# Mutating a Minibinder Against a LytTR Family Regulator

The target is a LytTR family transcriptional regulator from Salibacterium.

Target sequence: MKIHVEIDEELEKKEVLIRSNVWDEEVERLLSRLKEEERTYFAGMDGEKRHIFQPQDIIYLYTADKIVMAKTKEGTFQMKERLYELEEKLPPGRFVRLSKSVVANLDELKQFEASFHGSLCVYFRTGDKAYVSRKYVNRIKEKIHWKGKG

Starting binder sequence: MEEKFEAYGFKVKLFYSKKNLYIRFKDKDGNYSTFEFKNISIDQIEDAVILALAIFLNKLKKRR

Backbone model:
Amino acid sequence: MKIHVEIDEELEKKEVLIRSNVWDEEVERLLSRLKEEERTYFAGMDGEKRHIFQPQDIIYLYTADKIVMAKTKEGTFQMKERLYELEEKLPPGRFVRLSKSVVANLDELKQFEASFHGSLCVYFRTGDKAYVSRKYVNRIKEKIHWKGKG
Amino acid sequence: MEEKFEAYGFKVKLFYSKKNLYIRFKDKDGNYSTFEFKNISIDQIEDAVILALAIFLNKLKKRR
Repeated sequence: MKIHVEIDEELEKKEVLIRSNVWDEEVERLLSRLKEEERTYFAGMDGEKRHIFQPQDIIYLYTADKIVMAKTKEGTFQMKERLYELEEKLPPGRFVRLSKSVVANLDELKQFEASFHGSLCVYFRTGDKAYVSRKYVNRIKEKIHWKGKG
Repeated sequence: MEEKFEAYGFKVKLFYSKKNLYIRFKDKDGNYSTFEFKNISIDQIEDAVILALAIFLNKLKKRR
């Protein structure tokens, strides 16, 4: 790895340029270290290609057969983290766990109904739907200190 | 059915008819957030209100 530092007294903001012929673990480590100081970023896979996104790009996270996926505005990506680990990194109050298998961006929920089997169902802006378990509604109650009036 | 109450300093209006639930939150600036839940049984109303409130509170945090 070659390191070049250029000092320009007229710059108001520091700049970092990463030049590489391939996206690999070294590029990932450099980017991760730089971004930890300013913002939270996520990385997901589309085949062998890595995509970087921010929390606001996520529509929802879900599990299918022990594989965690991120549905984003740019596509669907496989995550290497477990769902609870991703939930912990997300901004509190912007995402909510809806069930064992779904974490949703609250800004992306558009429509609501009961499903045929009686569970609550939410629809995302993409038209995708997710079921809301009573266990996780109870967790929302506790998080917002709901006192119930009727 | 229509109910009115306050939660966390916000006025809340519920209207429930023919298995449809309409929820309206009014924030301190006078803006409304409305939610419609379709095919809701009476025993699901509280869960629907909780979910809608979580979404509404999230929107308020973004405006700060």

All structures and effects on binding here are computed predictions, not measurements.

## Trial 1

Q: What happens when Asn58, in the binder's helix, changes to Gln?

A: Computed binding stays about level, so the starting sequence remains the working design. Asn58 hydrogen-bonds to the target's Asp107, whereas the longer Gln bonds to the backbone of target Phe95. Trading one hydrogen bond for another may leave little net difference.

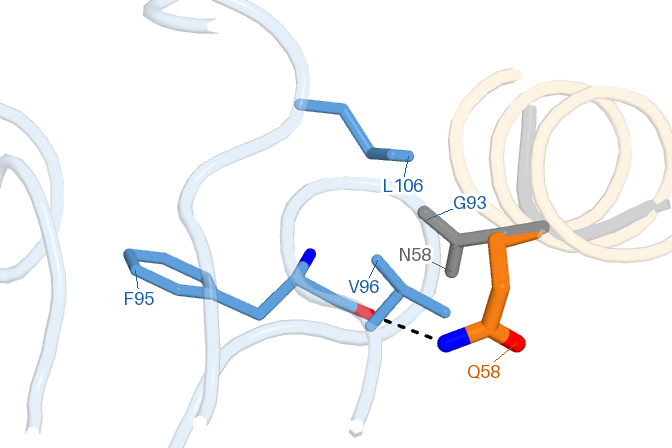
Asn58 to Gln, with the old binder laid onto the new pose: the old side chain is gray, the new one orange, and target Gly93, Phe95, Val96 and Leu106 blue. Throughout, dashed lines are the polar contacts of just the one model drawn; a bond that most other predictions lack is treated as absent in the text.

## Trial 2

Q: How does the binder fare with Glu46 to Ile in its helix and Lys62 to Glu in the following loop?

A: Predicted affinity falls, and both mutations are dropped. Glu46 forms a salt bridge with target Lys141 and a hydrogen bond with target Trp146, while Lys62 pairs with target Asp107. The variant cannot be placed reliably, so its contacts are unknown. Neither replacement could keep its salt bridge, a plausible cost, but their effects cannot be separated.

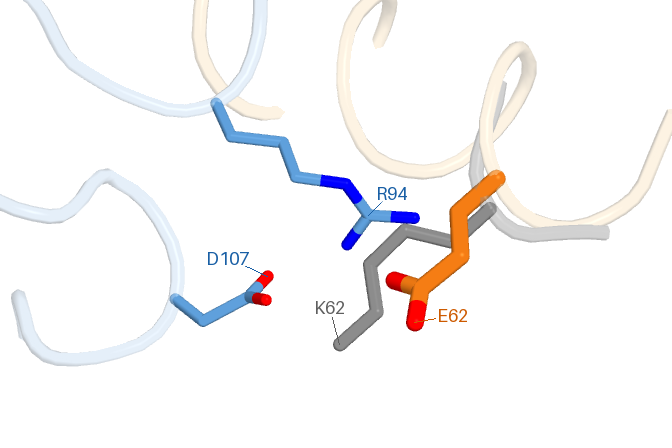
Lys62 to Glu near target Arg94 and Asp107, with the variant laid onto the earlier design's pose.

## Trial 3

Q: What does Ile40 to Ala do in the loop after the binder's fourth strand?

A: Computed binding goes up, and Ala40 enters the working design. Ile40 rests against target Ala114, while Ala has no lasting target contact. Nearby, however, binder Glu36 gains a backbone hydrogen bond with target Phe112, and binder Phe37 reaches target Glu113 and Ala114. The smaller residue may let the two proteins' strands settle together.

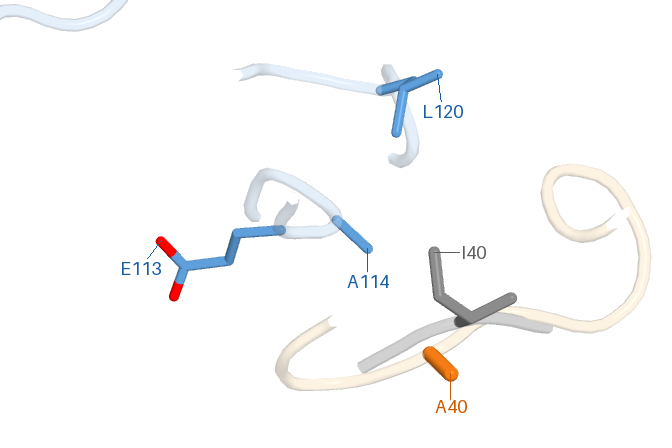
Ile40 to Ala beside target Glu113, Ala114 and Leu120.

## Trial 4

Q: What follows from Leu51 to Phe in the binder's helix?

A: The variant is predicted to bind more weakly, so Leu stays. Leu51 lies against the target's hydrophobic Phe112 and Val132. No dependable pose emerges with Phe, so crowding by its larger, rigid ring is only a possible explanation.

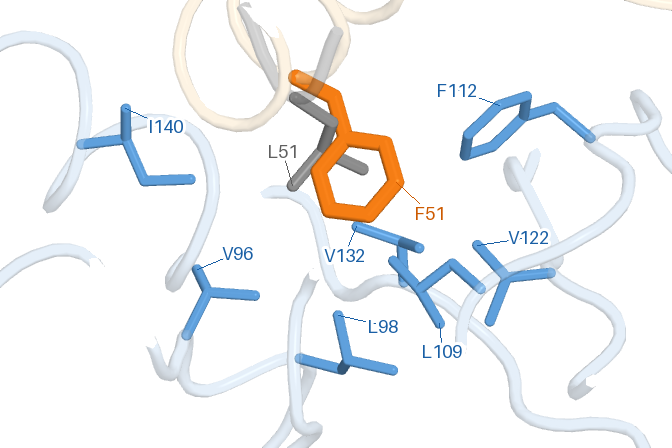
Leu51 to Phe among target residues including Leu98, Phe112, Val132 and Ile140.

## Trial 5

Q: What is the effect of Gln44 to Leu, early in the binder's helix?

A: Predicted affinity rises sharply, and Leu44 is kept. Gln touches target Ala114 and Leu120 and hydrogen-bonds to the backbone of target Gly118 and Ser119. Leu gives up those bonds and nestles against Ala114, Ser119 and Leu120, while binder Asp47 gains contact with target Arg134. This partly nonpolar patch probably suits Leu because burying it avoids the cost of stripping water from an amide.

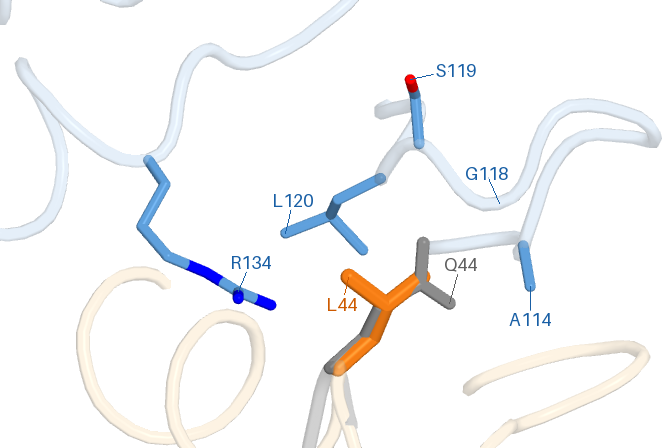
Gln44 to Leu with target Ala114, Gly118, Ser119, Leu120 and Arg134.

## Trial 6

Q: What comes of pairing Tyr8 to Gln, in a binder loop, with Ala48 to Ser in the helix?

A: Computed binding hardly moves, and the pair is set aside. Tyr8 leans on target Ile144, whereas Gln hydrogen-bonds to that residue's backbone. Ala48 sits against target Leu120, which the more polar Ser only grazes, and the strand contacts gained in trial 3 disappear. Gains and losses may cancel, or both mutations may matter little.

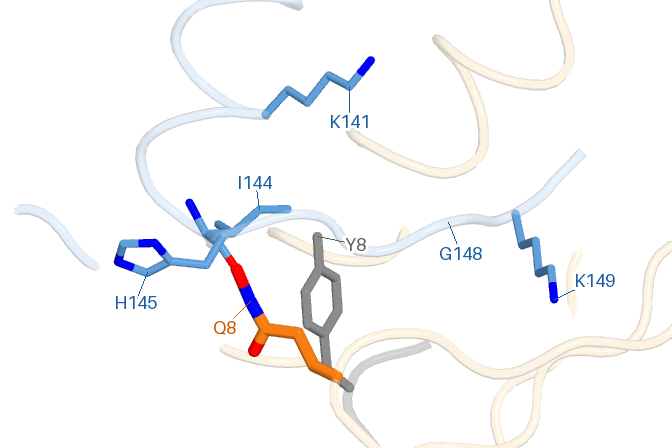
Tyr8 to Gln near target Lys141, Ile144, His145 and Lys149.

## Trial 7

Q: How does the binder respond to Ile42 to Pro at the start of its helix?

A: Predicted affinity is essentially unchanged, and Ile remains. Neither residue makes steady contact with the target. Proline often disrupts a helix but is usually tolerated in the first turn, which may be why it passes quietly here.

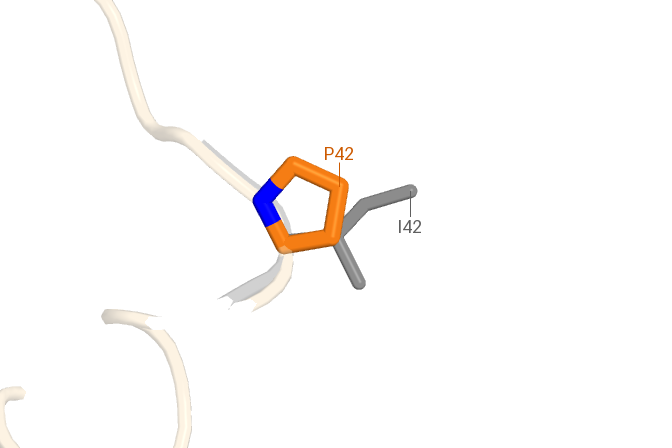
Ile42 to Pro, with no target residue close enough to draw.

## Trial 8

Q: What about Lys61 to Tyr, at the other end of the binder's helix?

A: There is no clear predicted gain or loss, so Lys stays. Tyr removes a positive charge from near target Lys147 and lies against target Arg94. Both changes look favorable, so the contacts do not explain the flat result.

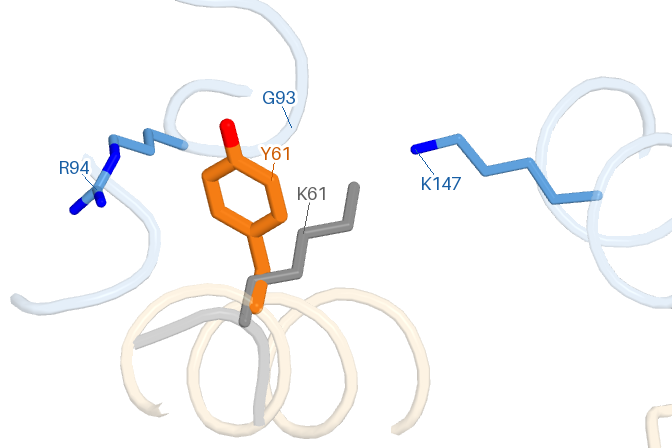
Lys61 to Tyr with target Gly93, Arg94 and Lys147.

## Trial 9

Q: What does Phe35 to Tyr do in the binder's fourth strand?

A: Computed binding holds steady, and the working design retains Phe. Either ring meets target Phe112, and the added hydroxyl finds no target partner. The shared aromatic ring seems sufficient for this contact.

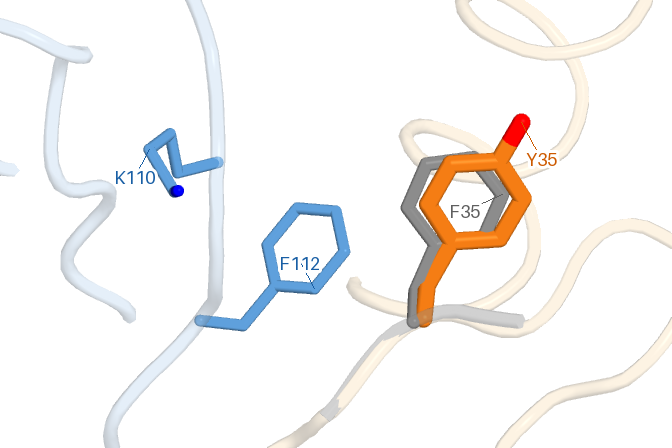
Phe35 to Tyr beside target Lys110 and Phe112.

## Trial 10

Q: What happens with Ala54 to Val and Asn58 to Lys, a turn apart on the binder's helix?

A: The result is a large predicted loss, and the pair is rejected. Ala54 and Asn58 both touch target Leu106, and Asn58 also hydrogen-bonds to target Asp107. Those contacts vanish as Val meets target Ile140 and Lys meets target Val96. The strand contacts from trial 3 go too. The binder may shift to accommodate a long, charged side chain by a nonpolar surface, but this trial isolates neither mutation.

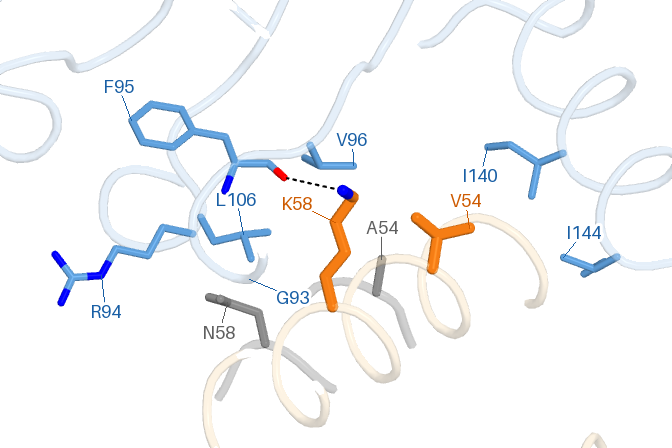
Ala54 to Val and Asn58 to Lys among target residues including Arg94, Val96, Leu106 and Ile140.

## Trial 11

Q: How does Asp47 to Leu in the binder's helix turn out?

A: Predicted affinity stays about the same, and Asp is retained. Asp47 forms a salt bridge with target Arg134 and touches target Val137. Leu keeps the latter contact and adds target Leu120 and Val132, while binder Asp43 takes over the salt bridge. Binder Phe35 and Glu36 lose their contacts with target Phe112, perhaps offsetting the extra hydrophobic burial.

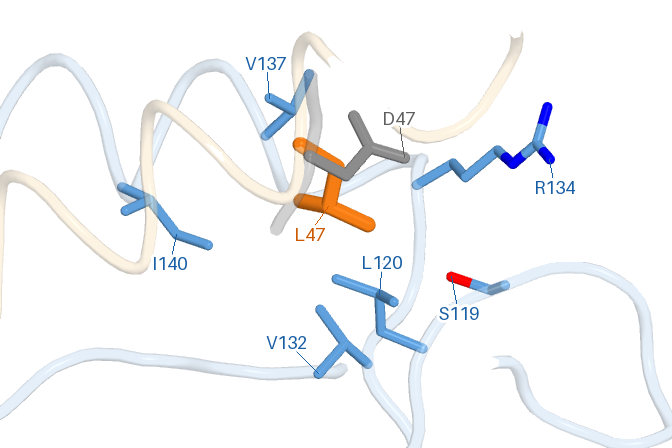
Asp47 to Leu near target Leu120, Val132, Arg134 and Val137.

## Trial 12

Q: What does Leu51 to Phe do now that the binder's helix carries Leu44?

A: Computed binding goes down steeply, and Leu51 stays. Leu touches the target's Leu98, Phe112 and Val132. Phe reaches these plus the target's Val96, Leu120, Val137 and Ile140, but binder Asp47 loses its packing against target Arg134, as does binder Ala48 against Leu120. The ring may wedge the helix out of position, which would fit trial 4 too. More contacts need not mean a better fit.

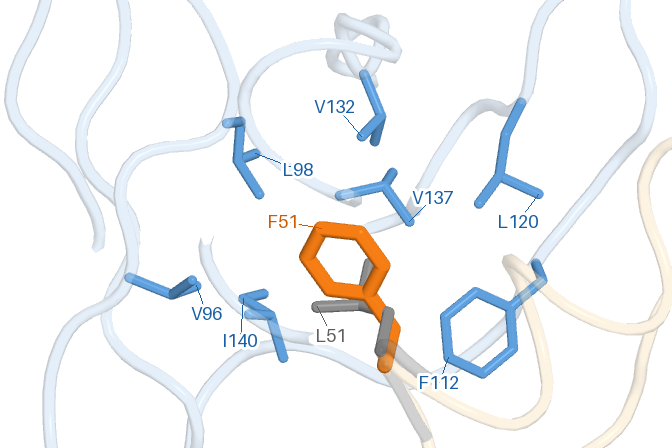
Leu51 to Phe with target Val96, Leu98, Phe112, Leu120, Val132, Val137 and Ile140.

## Trial 13

Q: What is the effect of Glu36 to Asn in the binder's fourth strand?

A: The variant is predicted to bind about as tightly, and Glu remains. Both residues make a backbone-to-backbone hydrogen bond with target Phe112, which apparently needs neither the length nor the charge of Glu.

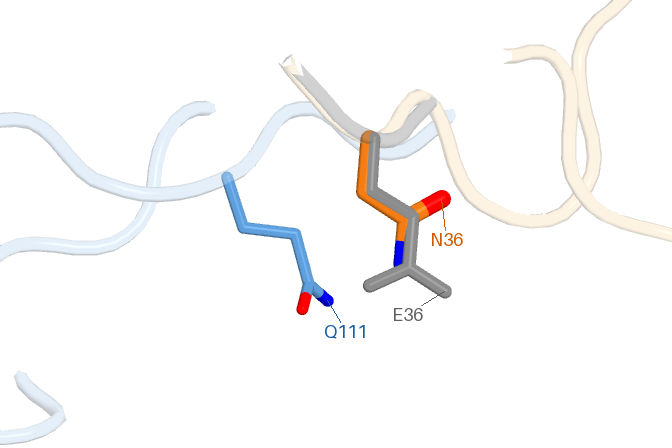
Glu36 to Asn beside target Gln111.

## Trial 14

Q: What about Glu36 to Gln at the same binder position?

A: Computed binding is again level, and the mutation is not kept. Gln preserves the length of Glu without its charge, and the backbone bond to target Phe112 persists. This supports the idea that the position works mainly through its backbone.

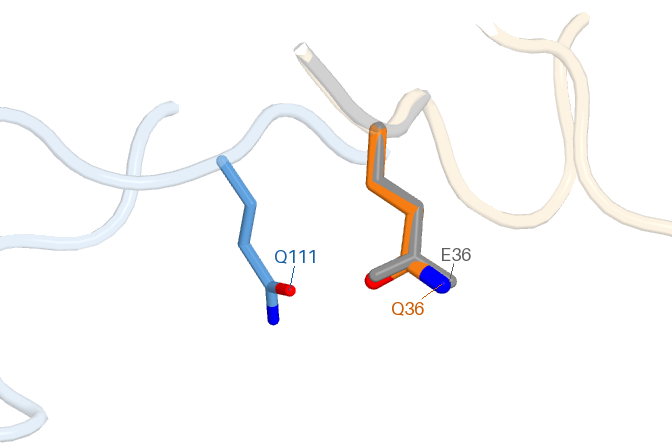
Glu36 to Gln beside target Gln111.

## Trial 15

Q: How does Tyr8 to Met fare in the loop after the binder's first strand?

A: Predicted affinity barely changes, so Tyr stays. Met lies against target Ile144 just as Tyr does, suggesting that a flexible nonpolar chain can stand in for the ring.

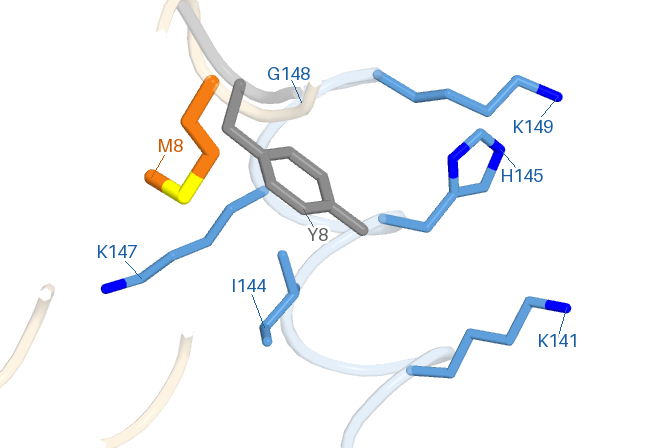
Tyr8 to Met near target Lys141, Ile144, His145 and Lys147.

## Trial 16

Q: What results from combining Tyr8 to Gln in that loop with Ala54 to Val in the binder's helix?

A: The pair is predicted to improve binding, and both mutations join the working design. Where Tyr rests on target Ile144, Gln hydrogen-bonds to its backbone and touches target Trp146. Val keeps Ala's contact with target Leu106 and offers more nonpolar surface. Binder Glu3 gains a salt bridge with target Lys149, although binder Asp47 and Leu53 lose some packing.

Neither mutation has been tried alone, so the credit belongs to the pair. The contrast with trial 10 suggests that Lys58, alone or in combination with Val54, drives the predicted loss there.

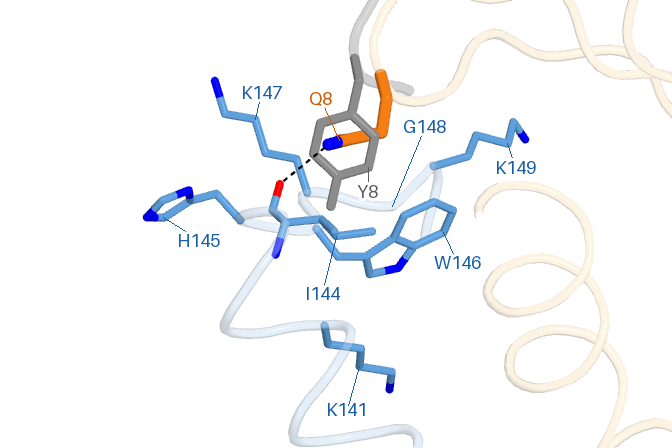
Tyr8 to Gln among target residues including Ile144, Trp146 and Lys149.

## Trial 17

Q: What does Lys59 to Gln do, late in the binder's helix?

A: Computed binding shows no real change, and Lys is retained. Neither side chain engages the target consistently, so the charge here probably matters little to the interface.

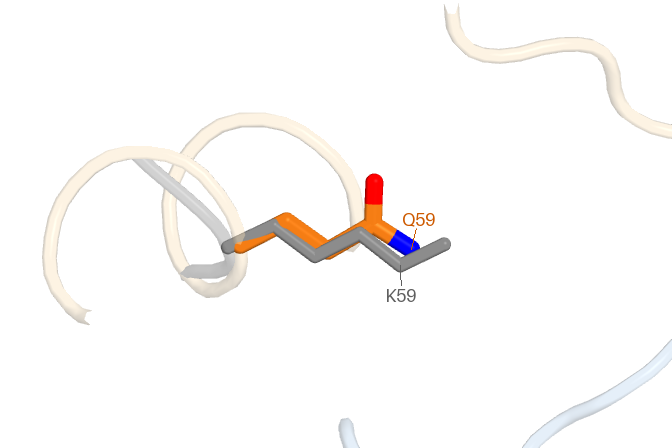
Lys59 to Gln, with no target residue near enough to draw.

## Trial 18

Q: What happens with Ala52 to Ser and Leu53 to Phe, neighbors in the binder's helix?

A: Together they are predicted to impair binding, and both are dropped. Ser, like Ala, touches target Phe112, while Phe keeps Leu's contact with target Trp146 and adds target Ile144. However, binder Glu3 loses its salt bridge with target Lys149, and binder Glu46 no longer rests against Trp146. The ring may displace the target's tail, or the hydroxyl may suit Phe112 poorly; the trial cannot distinguish these.

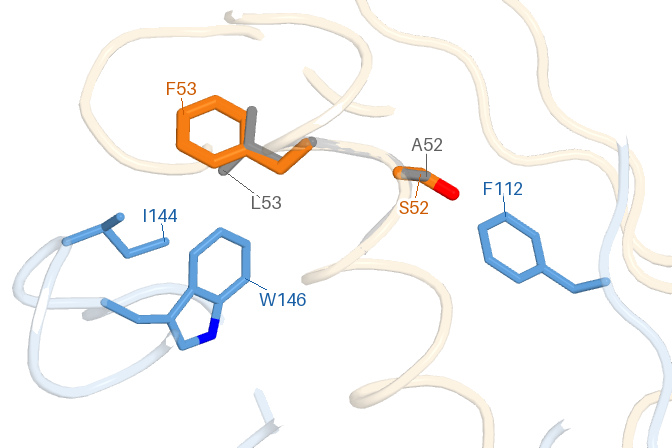
Ala52 to Ser and Leu53 to Phe with target Phe112, Ile144 and Trp146.

## The final design

The best design is the one from trial 16, carrying Tyr8 to Gln, Ile40 to Ala, Gln44 to Leu and Ala54 to Val. It is predicted to bind much more tightly than the starting binder, and its interface is modelled with confidence.

Final binder sequence: MEEKFEAQGFKVKLFYSKKNLYIRFKDKDGNYSTFEFKNASIDLIEDAVILALVIFLNKLKKRR

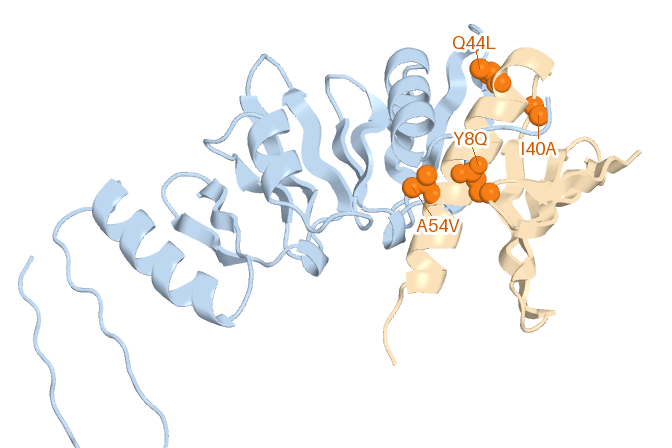
The whole final complex, with the target pale blue, the binder pale orange and the side chains that differ from the start as orange spheres.

## What this target wants from a binder

The predictions favor a binder that pairs a strand with the target and lays a helix across its hydrophobic surface. Binder Glu36 and Lys38 supply backbone hydrogen bonds along target Phe112 and Ala114, supported by aromatic rings at binder positions 35 and 37. A small residue is favored just beyond, at position 40.

On the binder's helix, Leu44 beside target Ala114 and Leu120 gives the largest predicted gain. Ala48, Ile50, Leu51, Ala52, Leu53, Val54 and Ile55 continue this aliphatic face. Around it, the model pairs binder Glu46 with target Lys141, binder Asp47 with target Arg134 and binder Asn58 with target Asp107, though Leu at 47 and Gln at 58 do about as well. Binder Gln8, bonded to the backbone of target Ile144, is favored together with Val54.

The clearest thing to avoid in the binder is Phe at position 51. The predictions also disfavor Ile46 with Glu62, Val54 with Lys58, and Ser52 with Phe53, while the substitutions tried at 35, 36, 42, 59 and 61 make little difference. Overall, they favor nonpolar side chains sized to fit, with the strand pairing and the surrounding polar partners preserved.